Substitutions in a minibinder against an LprI-like domain

The target is the lysozyme inhibitor LprI-like N-terminal domain-containing protein from Alphaproteobacteria.

Target sequence: MRGLLVAALILPWPAMAQNLVFDIAPVETCLATGGGQMCPGLAAEACINATSDGYTTVGMGACTDYERAVWDRWLNEEYQALMIKLKAQDAEAMSYAPKQADALREMQRAWIGFRDAKCAYVASQWGGGTGAGPASVSCHLHETASQLFYLQSSQFGE

Starting binder sequence: MDFGIPPELRAHARRFLRNAFAAWRKANGYSGPPTPEQVEAFYDSDPGRFFEAHYRHLFEAQGVFLTHEDFRELQRELLR

This is the structural model for those sequences.
């Protein structure tokens, strides 16, 4: 499956290379104090700094992938909650009104395609060198965080 | 040149970059004062390329759009 090959590009780095010192707390604290779009990447950076050989390609990739996975979980949670809310609103709307839940699903599907393509383009700029993997994972992290912020901020009334 | 980067983000970037440069120098067996040639070689290294990829996203989130050459100049300045 071609989708599985794309997912493999974001799989966790091989465990043989790292005893990671990862904690999401730097991001959570940053968000709680109003840091907003400055917060993505802080836990990856802390992990890189705290991990023996963290500044290697493997260390940078693995630390960044751990934080990316947290943003991915947060985005999926927000998307599901928003989908439930919009389906309820659509059920109350006039029959000719556009279905918000359909529009959200369509937008998110397109965004996944864009994210994958953008991050593949970003990785390609490094000529297939060992640094391409960490660059792709960092791209996925930041795109996912940005999309979460968008979903959180785009709702009328909340 | 500050490129319009918010001061707190620039300070975070400098700290990360200096740590990455020091680790890269150690991994390559460098022990004397850093040289301009090392700074240029670091830009093309895995950690140097990671810095650009990672901080490009953060800068763009703040409306700051740098070219690859802008990043090379930024790295020269931050590693002075």
């Amino acid at each position: 499956m071609r989708g599985l090959l794309v997912a493999a590009l974001i799989l966790p780095w091989p465990a043989m290379a790292q005893n990671l010192v990862f904690d999401i707390a730097p991001v959570e604290t940053c968000l709680a104090t109003g840091g907003g779009q400055m917060c993505p990447g802080l836990a990856a950076e802390a992990c890189i700094n705290a991990t023996s050989d963290g500044y290697t390609t493997v260390g940078m990739g693995a630390c960044t992938d751990y934080e990316r996975a947290v943003w991915d979980r947060w985005l999926n949670e927000e998307y599901q909650a928003l989908m439930i809310k919009l389906k309820a609103q659509d059920a109350e709307a006039m029959s000719y009104a556009p279905k918000q839940a359909d529009a959200l699903r369509e937008m998110q599907r397109a965004w996944i395609g864009f994210r994958d393509a953008k991050c593949a383009y970003v990785a390609s700029q490094w000529g297939g060198g060992t640094g391409a993997g960490p660059a792709s994972v960092s791209c996925h992290l930041h795109e996912t965080a940005s999309q979460l912020f968008y979903l959180q901020s785009s709702q009328f009334g909340e | 040149m500050d490129f319009g980067i918010p001061p707190e983000l620039r300070a975070h970037a400098r700290r990360f970059l200096r740590n990455a440069f020091a680790a890269w120098r150690k991994a390559n067996g460098y022990s004397g004062p850093p040289t301009p040639e090392q700074v240029e070689a670091f830009y093309d290294s895995d950690p140097g390329r990671f810095f650009e990829a990672h901080y490009r996203h953060l800068f763009e989130a703040q409306g700051v759009f740098l070219t690859h050459e802008d990043f090379r100049e930024l790295q020269r300045e931050l590693l002075r």

All structures here are computed, and every verdict on binding comes from a prediction of the interface rather than a measurement.

Step 1. A20P, in the binder's helix 1, scores far below the parent sequence, here the starting design. A20 rests against target Y55, whereas the proline variant has no reliably predicted binding mode. Proline cannot donate a backbone hydrogen bond and probably distorts the helix.

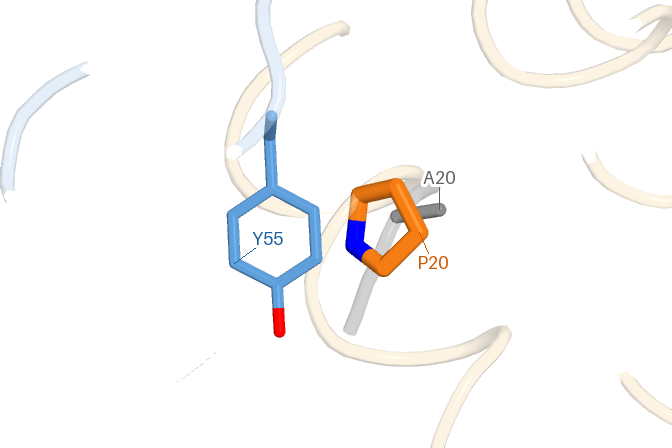
A20P beside target Y55, with the old side chain gray, the new one orange and target residues blue. Throughout, dashed lines are the polar contacts of just the one model drawn; the discussion ignores those that don't recur across predictions.

Step 2. R49Y, in helix 3, also falls far below the parent. Both side chains lie against target W126, so the contacts do not explain the drop. Arginine's flexibility or positive charge may suit the tryptophan ring better than a rigid tyrosine does.

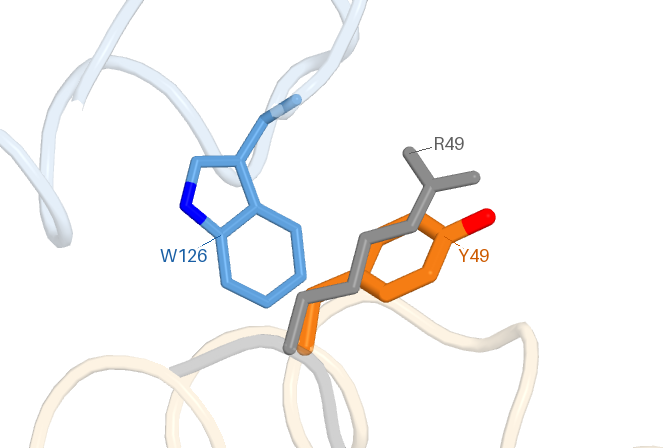
R49Y with target W126.

Step 3. With N19D in helix 1, the design scores about level with the parent, which is retained. Aspartate still leans on target Y55 but loses asparagine's hydrogen bond to target N49, suggesting that this bond contributes little.

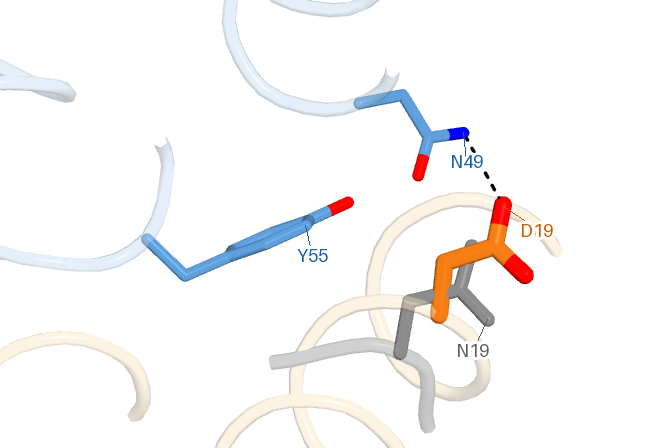
N19D with target N49 and Y55.

Step 4. L58I, in helix 3, makes no appreciable difference and is not adopted. Isoleucine, a hydrophobic residue of the same size, takes over leucine's contact with target H142. Binder H54 loses its hydrogen bond to H142 at no evident cost.

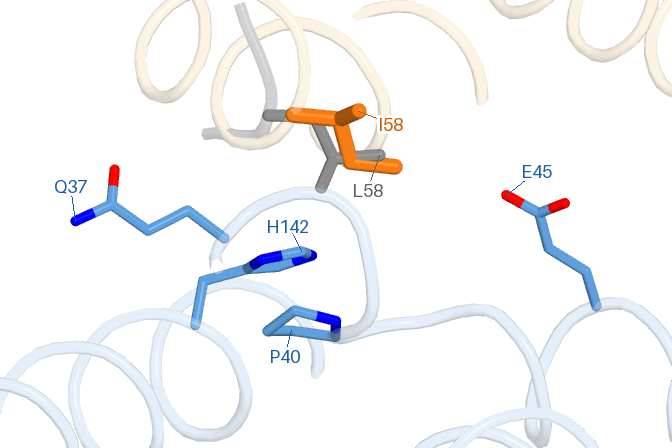
L58I with target Q37, P40, E45 and H142.

Step 5. F16A, in helix 1, scores far below the parent. The phenylalanine ring spans target E45, I48 and Y55, while alanine reaches only E45. On helix 3, binder D46 also loses contacts with target T130 and G131, and binder P47 with target M60. The large ring therefore seems to help seat both helices.

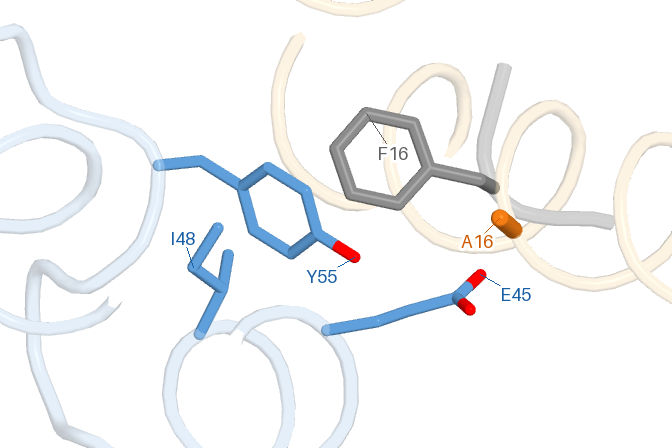
F16A with target E45, I48 and Y55.

Step 6. The loop substitution P33D scores on a par with the parent and is set aside. Neither residue makes lasting contact with the target, consistent with a tolerant position outside the interface.

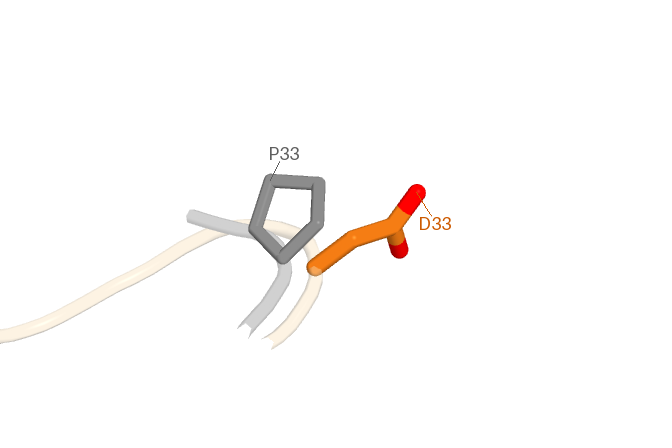
P33D, with no target residue near enough to draw.

Step 7. Together, P47A and H54F in helix 3 score below the parent. H54 hydrogen-bonds to target E45, S138 and H142; phenylalanine cannot, and lies against target G41 and A44 instead. Alanine only grazes target Y55 and M60, where proline sat against M60. Binder Y55 also loses its hydrogen bond to target E45. The broken polar network is a plausible cause, though neither substitution is tested alone.

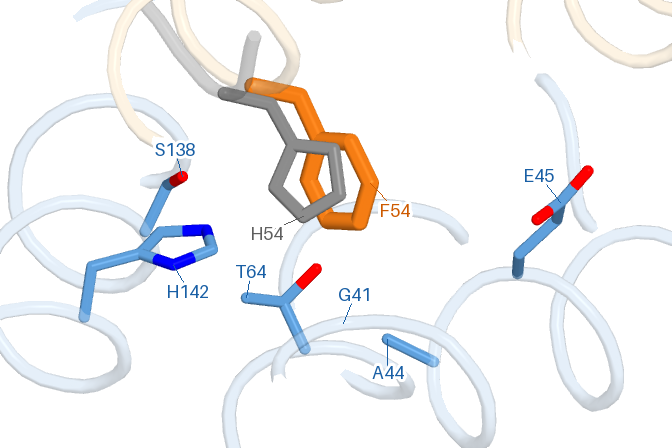
H54F with target G41, A44, E45, T64, S138 and H142.

Step 8. E52P and Y55F, both in helix 3, score above the parent, and this design becomes the parent sequence. Proline gives up glutamate's contact with target W126, and phenylalanine, lacking a hydroxyl, loses the hydrogen bond to target E45. Meanwhile binder H12 meets E45, binder L58 meets target M38, and the backbone of binder H54 bonds to target H142. The gain may come from this repacking, but cannot be assigned to either substitution.

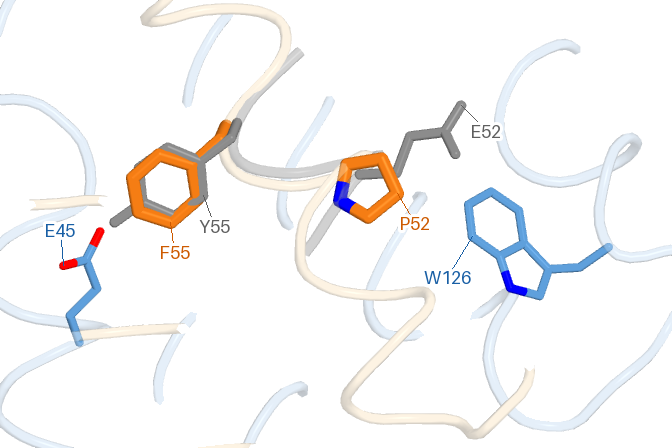
Y55F and E52P with target E45 and W126.

Step 9. Combining N19R in helix 1 with H68S in helix 4 takes the design below the parent. Arginine keeps both the hydrogen bond to target N49 and the contact with target Y55, and position 68 stays clear of the interface. Binder H54 loses its bond to target S138, but the contacts otherwise offer little explanation.

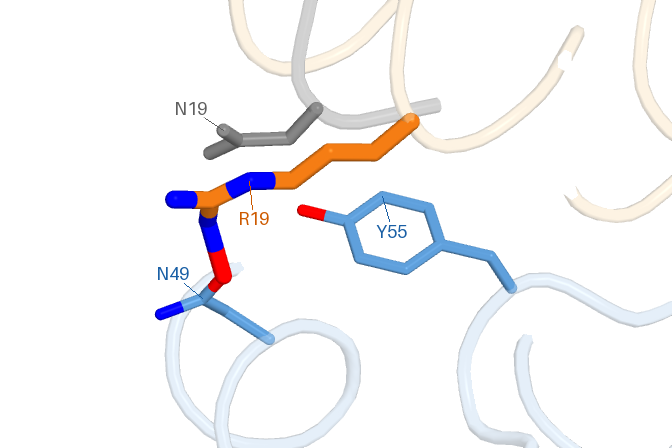
N19R with target N49 and Y55.

Step 10. H12Y in helix 1 and D46Y in helix 3 score far below the parent. Y46 replaces aspartate's hydrogen bonds to target T57 and T130 with packing against T57 and P134. Y12 touches target L42 and E45 and bonds to the G41 backbone, but lacks histidine's hydrogen bond to E45. Binder H54 loses its bond to E45 too. These polar losses appear to outweigh the added packing and a new salt bridge from binder R15 to E45.

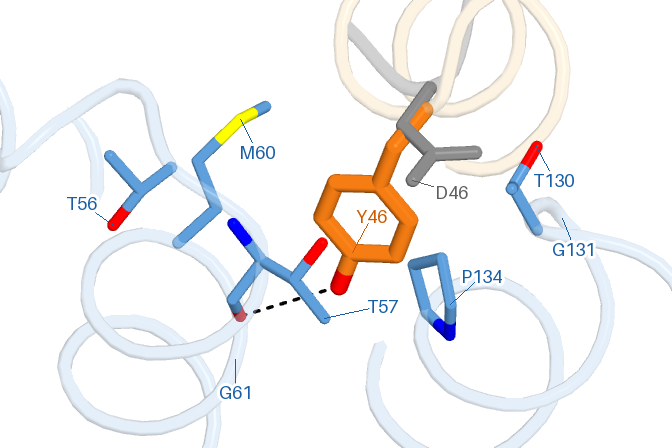
D46Y with target T56, T57, M60, G61, T130, G131 and P134.

Step 11. The helix 3 pair F55R and L58I lands far below the parent. R55 forms a salt bridge with target E45, but binder H12 loses its hold on that glutamate. I58 keeps target H142 and loses M38. Since L58I was neutral on the earlier parent, the arginine is the likelier cause, perhaps by competing with H12.

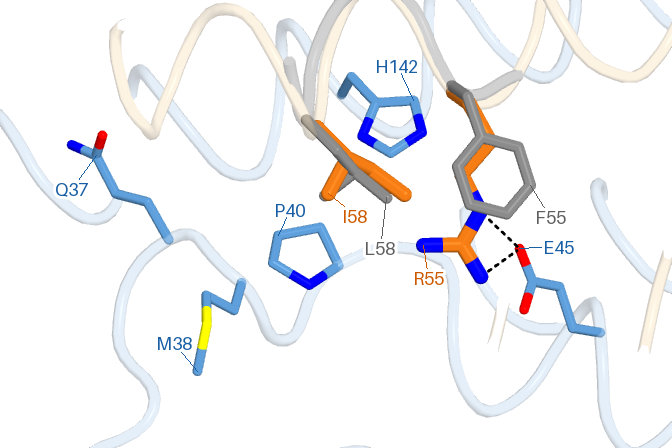
L58I and F55R with target Q37, M38, P40, E45 and H142.

Step 12. The loop substitutions F3Y and P33D score above the parent, and both are carried forward. Neither position contacts the target steadily, so any effect is presumably indirect. Binder P6 replaces L9 against target M38, while binder H12 gains target L42 and binder F50 regains target I48. The neutral result for P33D in step 6 points toward F3Y, which is never tested alone.

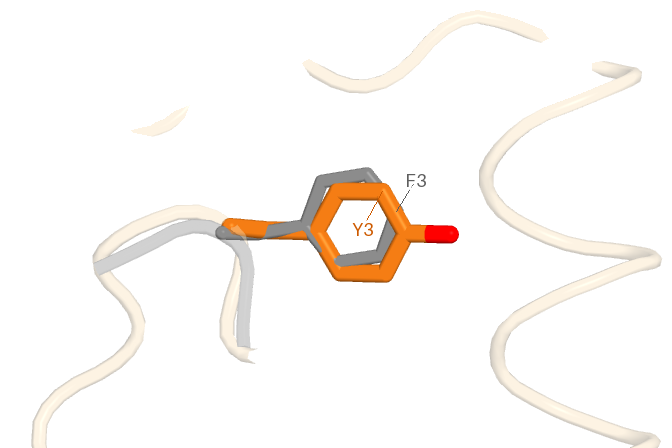
F3Y, with no target residue near enough to draw.

Step 13. With P6W in the N-terminal loop and D46T in helix 3, the design scores below the parent. Tryptophan fails to keep proline's contact with target M38. Threonine retains the hydrogen bond to target T57 and touches M60, but loses the bond to T130. As in step 10, aspartate may be better suited to bridging the two threonines, although P6W could also be responsible.

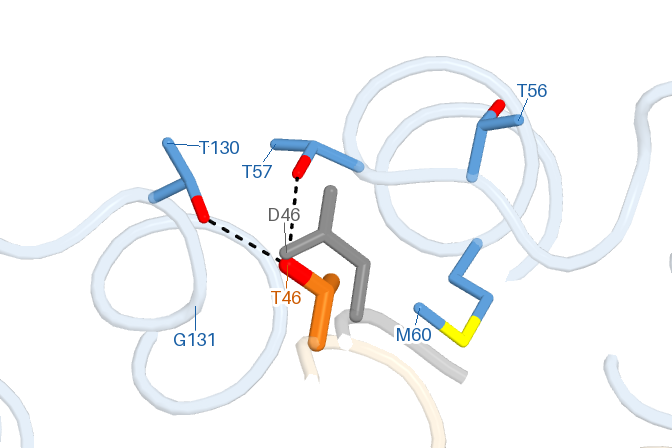
D46T with target T56, T57, M60, T130 and G131.

Step 14. A20M in helix 1 and P47M in helix 3 score far below the parent. Both methionines press against target Y55 and M60, a patch that alanine and proline already cover between them. Binder P6 loses target M38, and binder H12 loses target L42. The longer side chains may crowd the patch and shift helix 1.

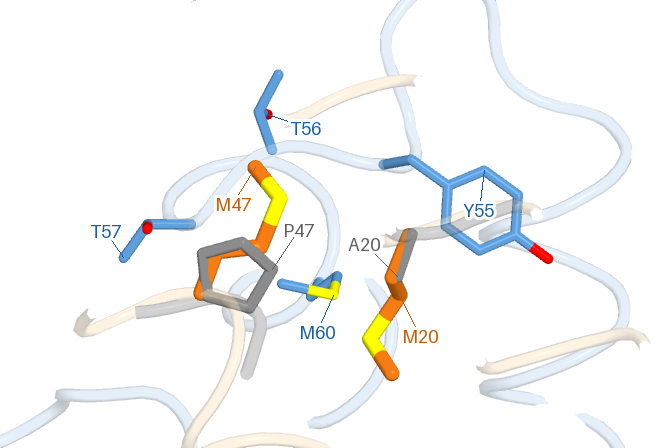
P47M and A20M with target Y55, T56, T57 and M60, the old binder overlaid on the new pose.

Step 15. A20W, paired with R56D in helix 3, likewise comes in far below the parent. Tryptophan reaches target Y55 and M60, while binder F16 loses Y55, again suggesting crowding. Aspartate drops arginine's hydrogen bond to target Q125, so the cause may be shared. A new salt bridge between binder E60 and target K118 does not rescue the design.

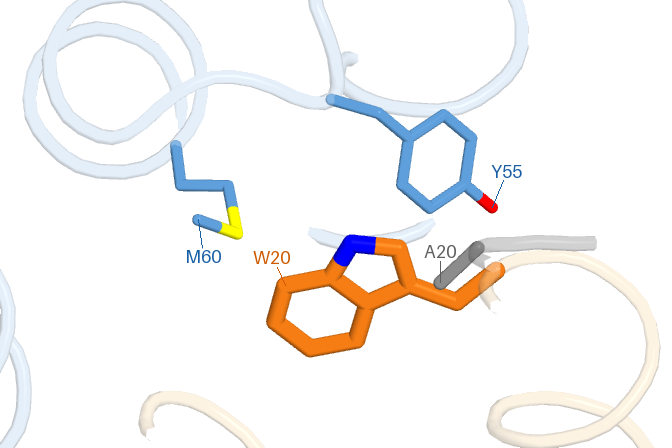
A20W with target Y55 and M60.

Step 16. H12R, in helix 1, scores above the parent and is adopted. Arginine keeps the contact with target L42, turns the hydrogen bond to E45 into a salt bridge, and bonds to the backbone of target M38 and P40. Its long reach and multiple donors appear to suit a site where a carboxylate lies near loop carbonyls. The gain comes despite binder P6 and L58 losing their packing on M38, and binder R56 its bond to Q125.

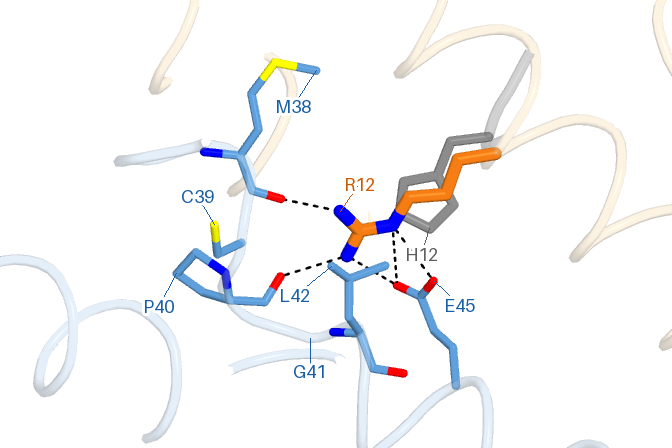
H12R with target M38, C39, P40, G41, L42 and E45.

Step 17. N19R and L58R together score about the same as the parent, which stands. R58 hydrogen-bonds to target H142 and the Q37 backbone and lies along M38 and P40, where leucine makes only glancing contacts. R19 still touches target N49 and Y55 but forms no hydrogen bond to N49. The two effects may cancel, or both may be small.

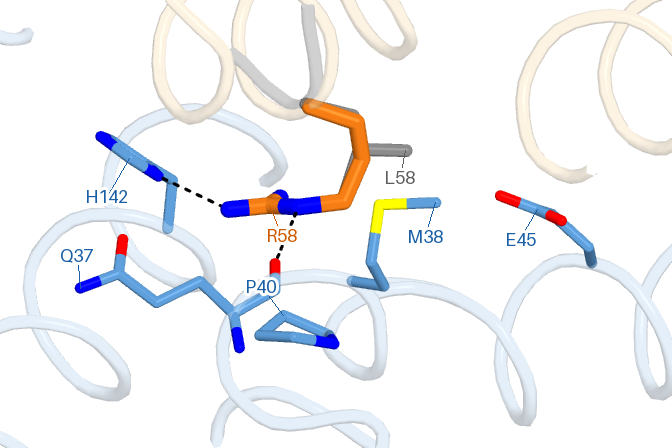
L58R with target Q37, M38, P40, E45 and H142.

Step 18. R12M and F16V, both in helix 1, put the design far below the parent. No dependable pose is predicted. Methionine cannot supply arginine's salt bridge or side-chain hydrogen bonds, and valine is probably too short to span target E45 and Y55. Steps 5 and 16 suggest that both losses matter.

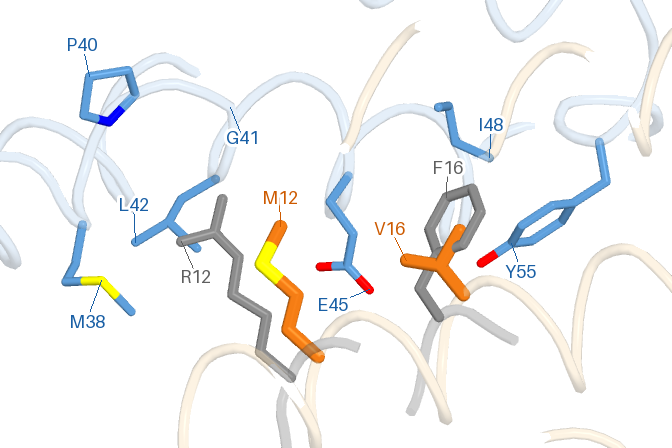
R12M and F16V with target M38, P40, G41, L42, E45, I48 and Y55.

The best design is that of step 16, carrying F3Y, H12R, P33D, E52P and Y55F. It scores far above the starting design, and its interface is predicted with confidence.

Final binder sequence: MDYGIPPELRARARRFLRNAFAAWRKANGYSGDPTPEQVEAFYDSDPGRFFPAHFRHLFEAQGVFLTHEDFRELQRELLR

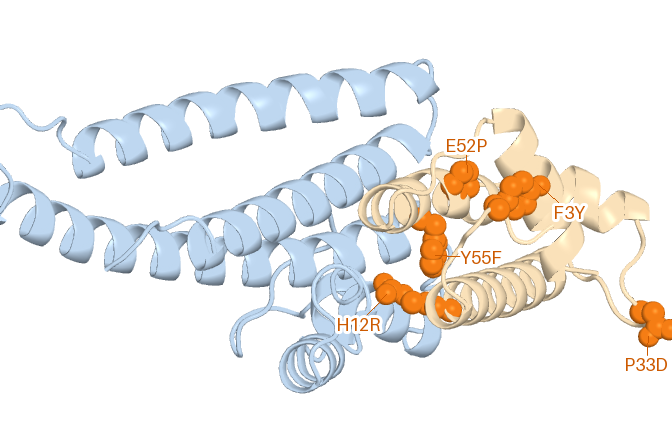
The final complex, with the target pale blue, the binder pale orange and side chains that differ from the start as orange spheres.

The predictions favor a binder that presents helices 1 and 3 to this target. On helix 1, they favor arginine at 12 to engage target E45 and the M38–P40 backbone, a large aromatic residue at 16, and a small alanine at 20 against target Y55. On helix 3, arginine at 49 is preferred to tyrosine against target W126. Paired substitutions suggest, less firmly, keeping aspartate at 46 for target T57 and T130, a compact proline at 47, and histidine at 54 for target E45 and S138. Binder F50, A53 and H57 complete the modelled interface, against target M60 and P134, W126 and A135, and C139 and H142 respectively, but are untested. Positions 19, 33 and 58 tolerate some change.

The predictions disfavor proline at 20 and a small side chain at 16. Bulky residues at 20 or 47 and arginine at 55 also appear best avoided, though each is seen only alongside another substitution. An extra contact or salt bridge does not by itself improve predicted binding, particularly when it displaces an existing one.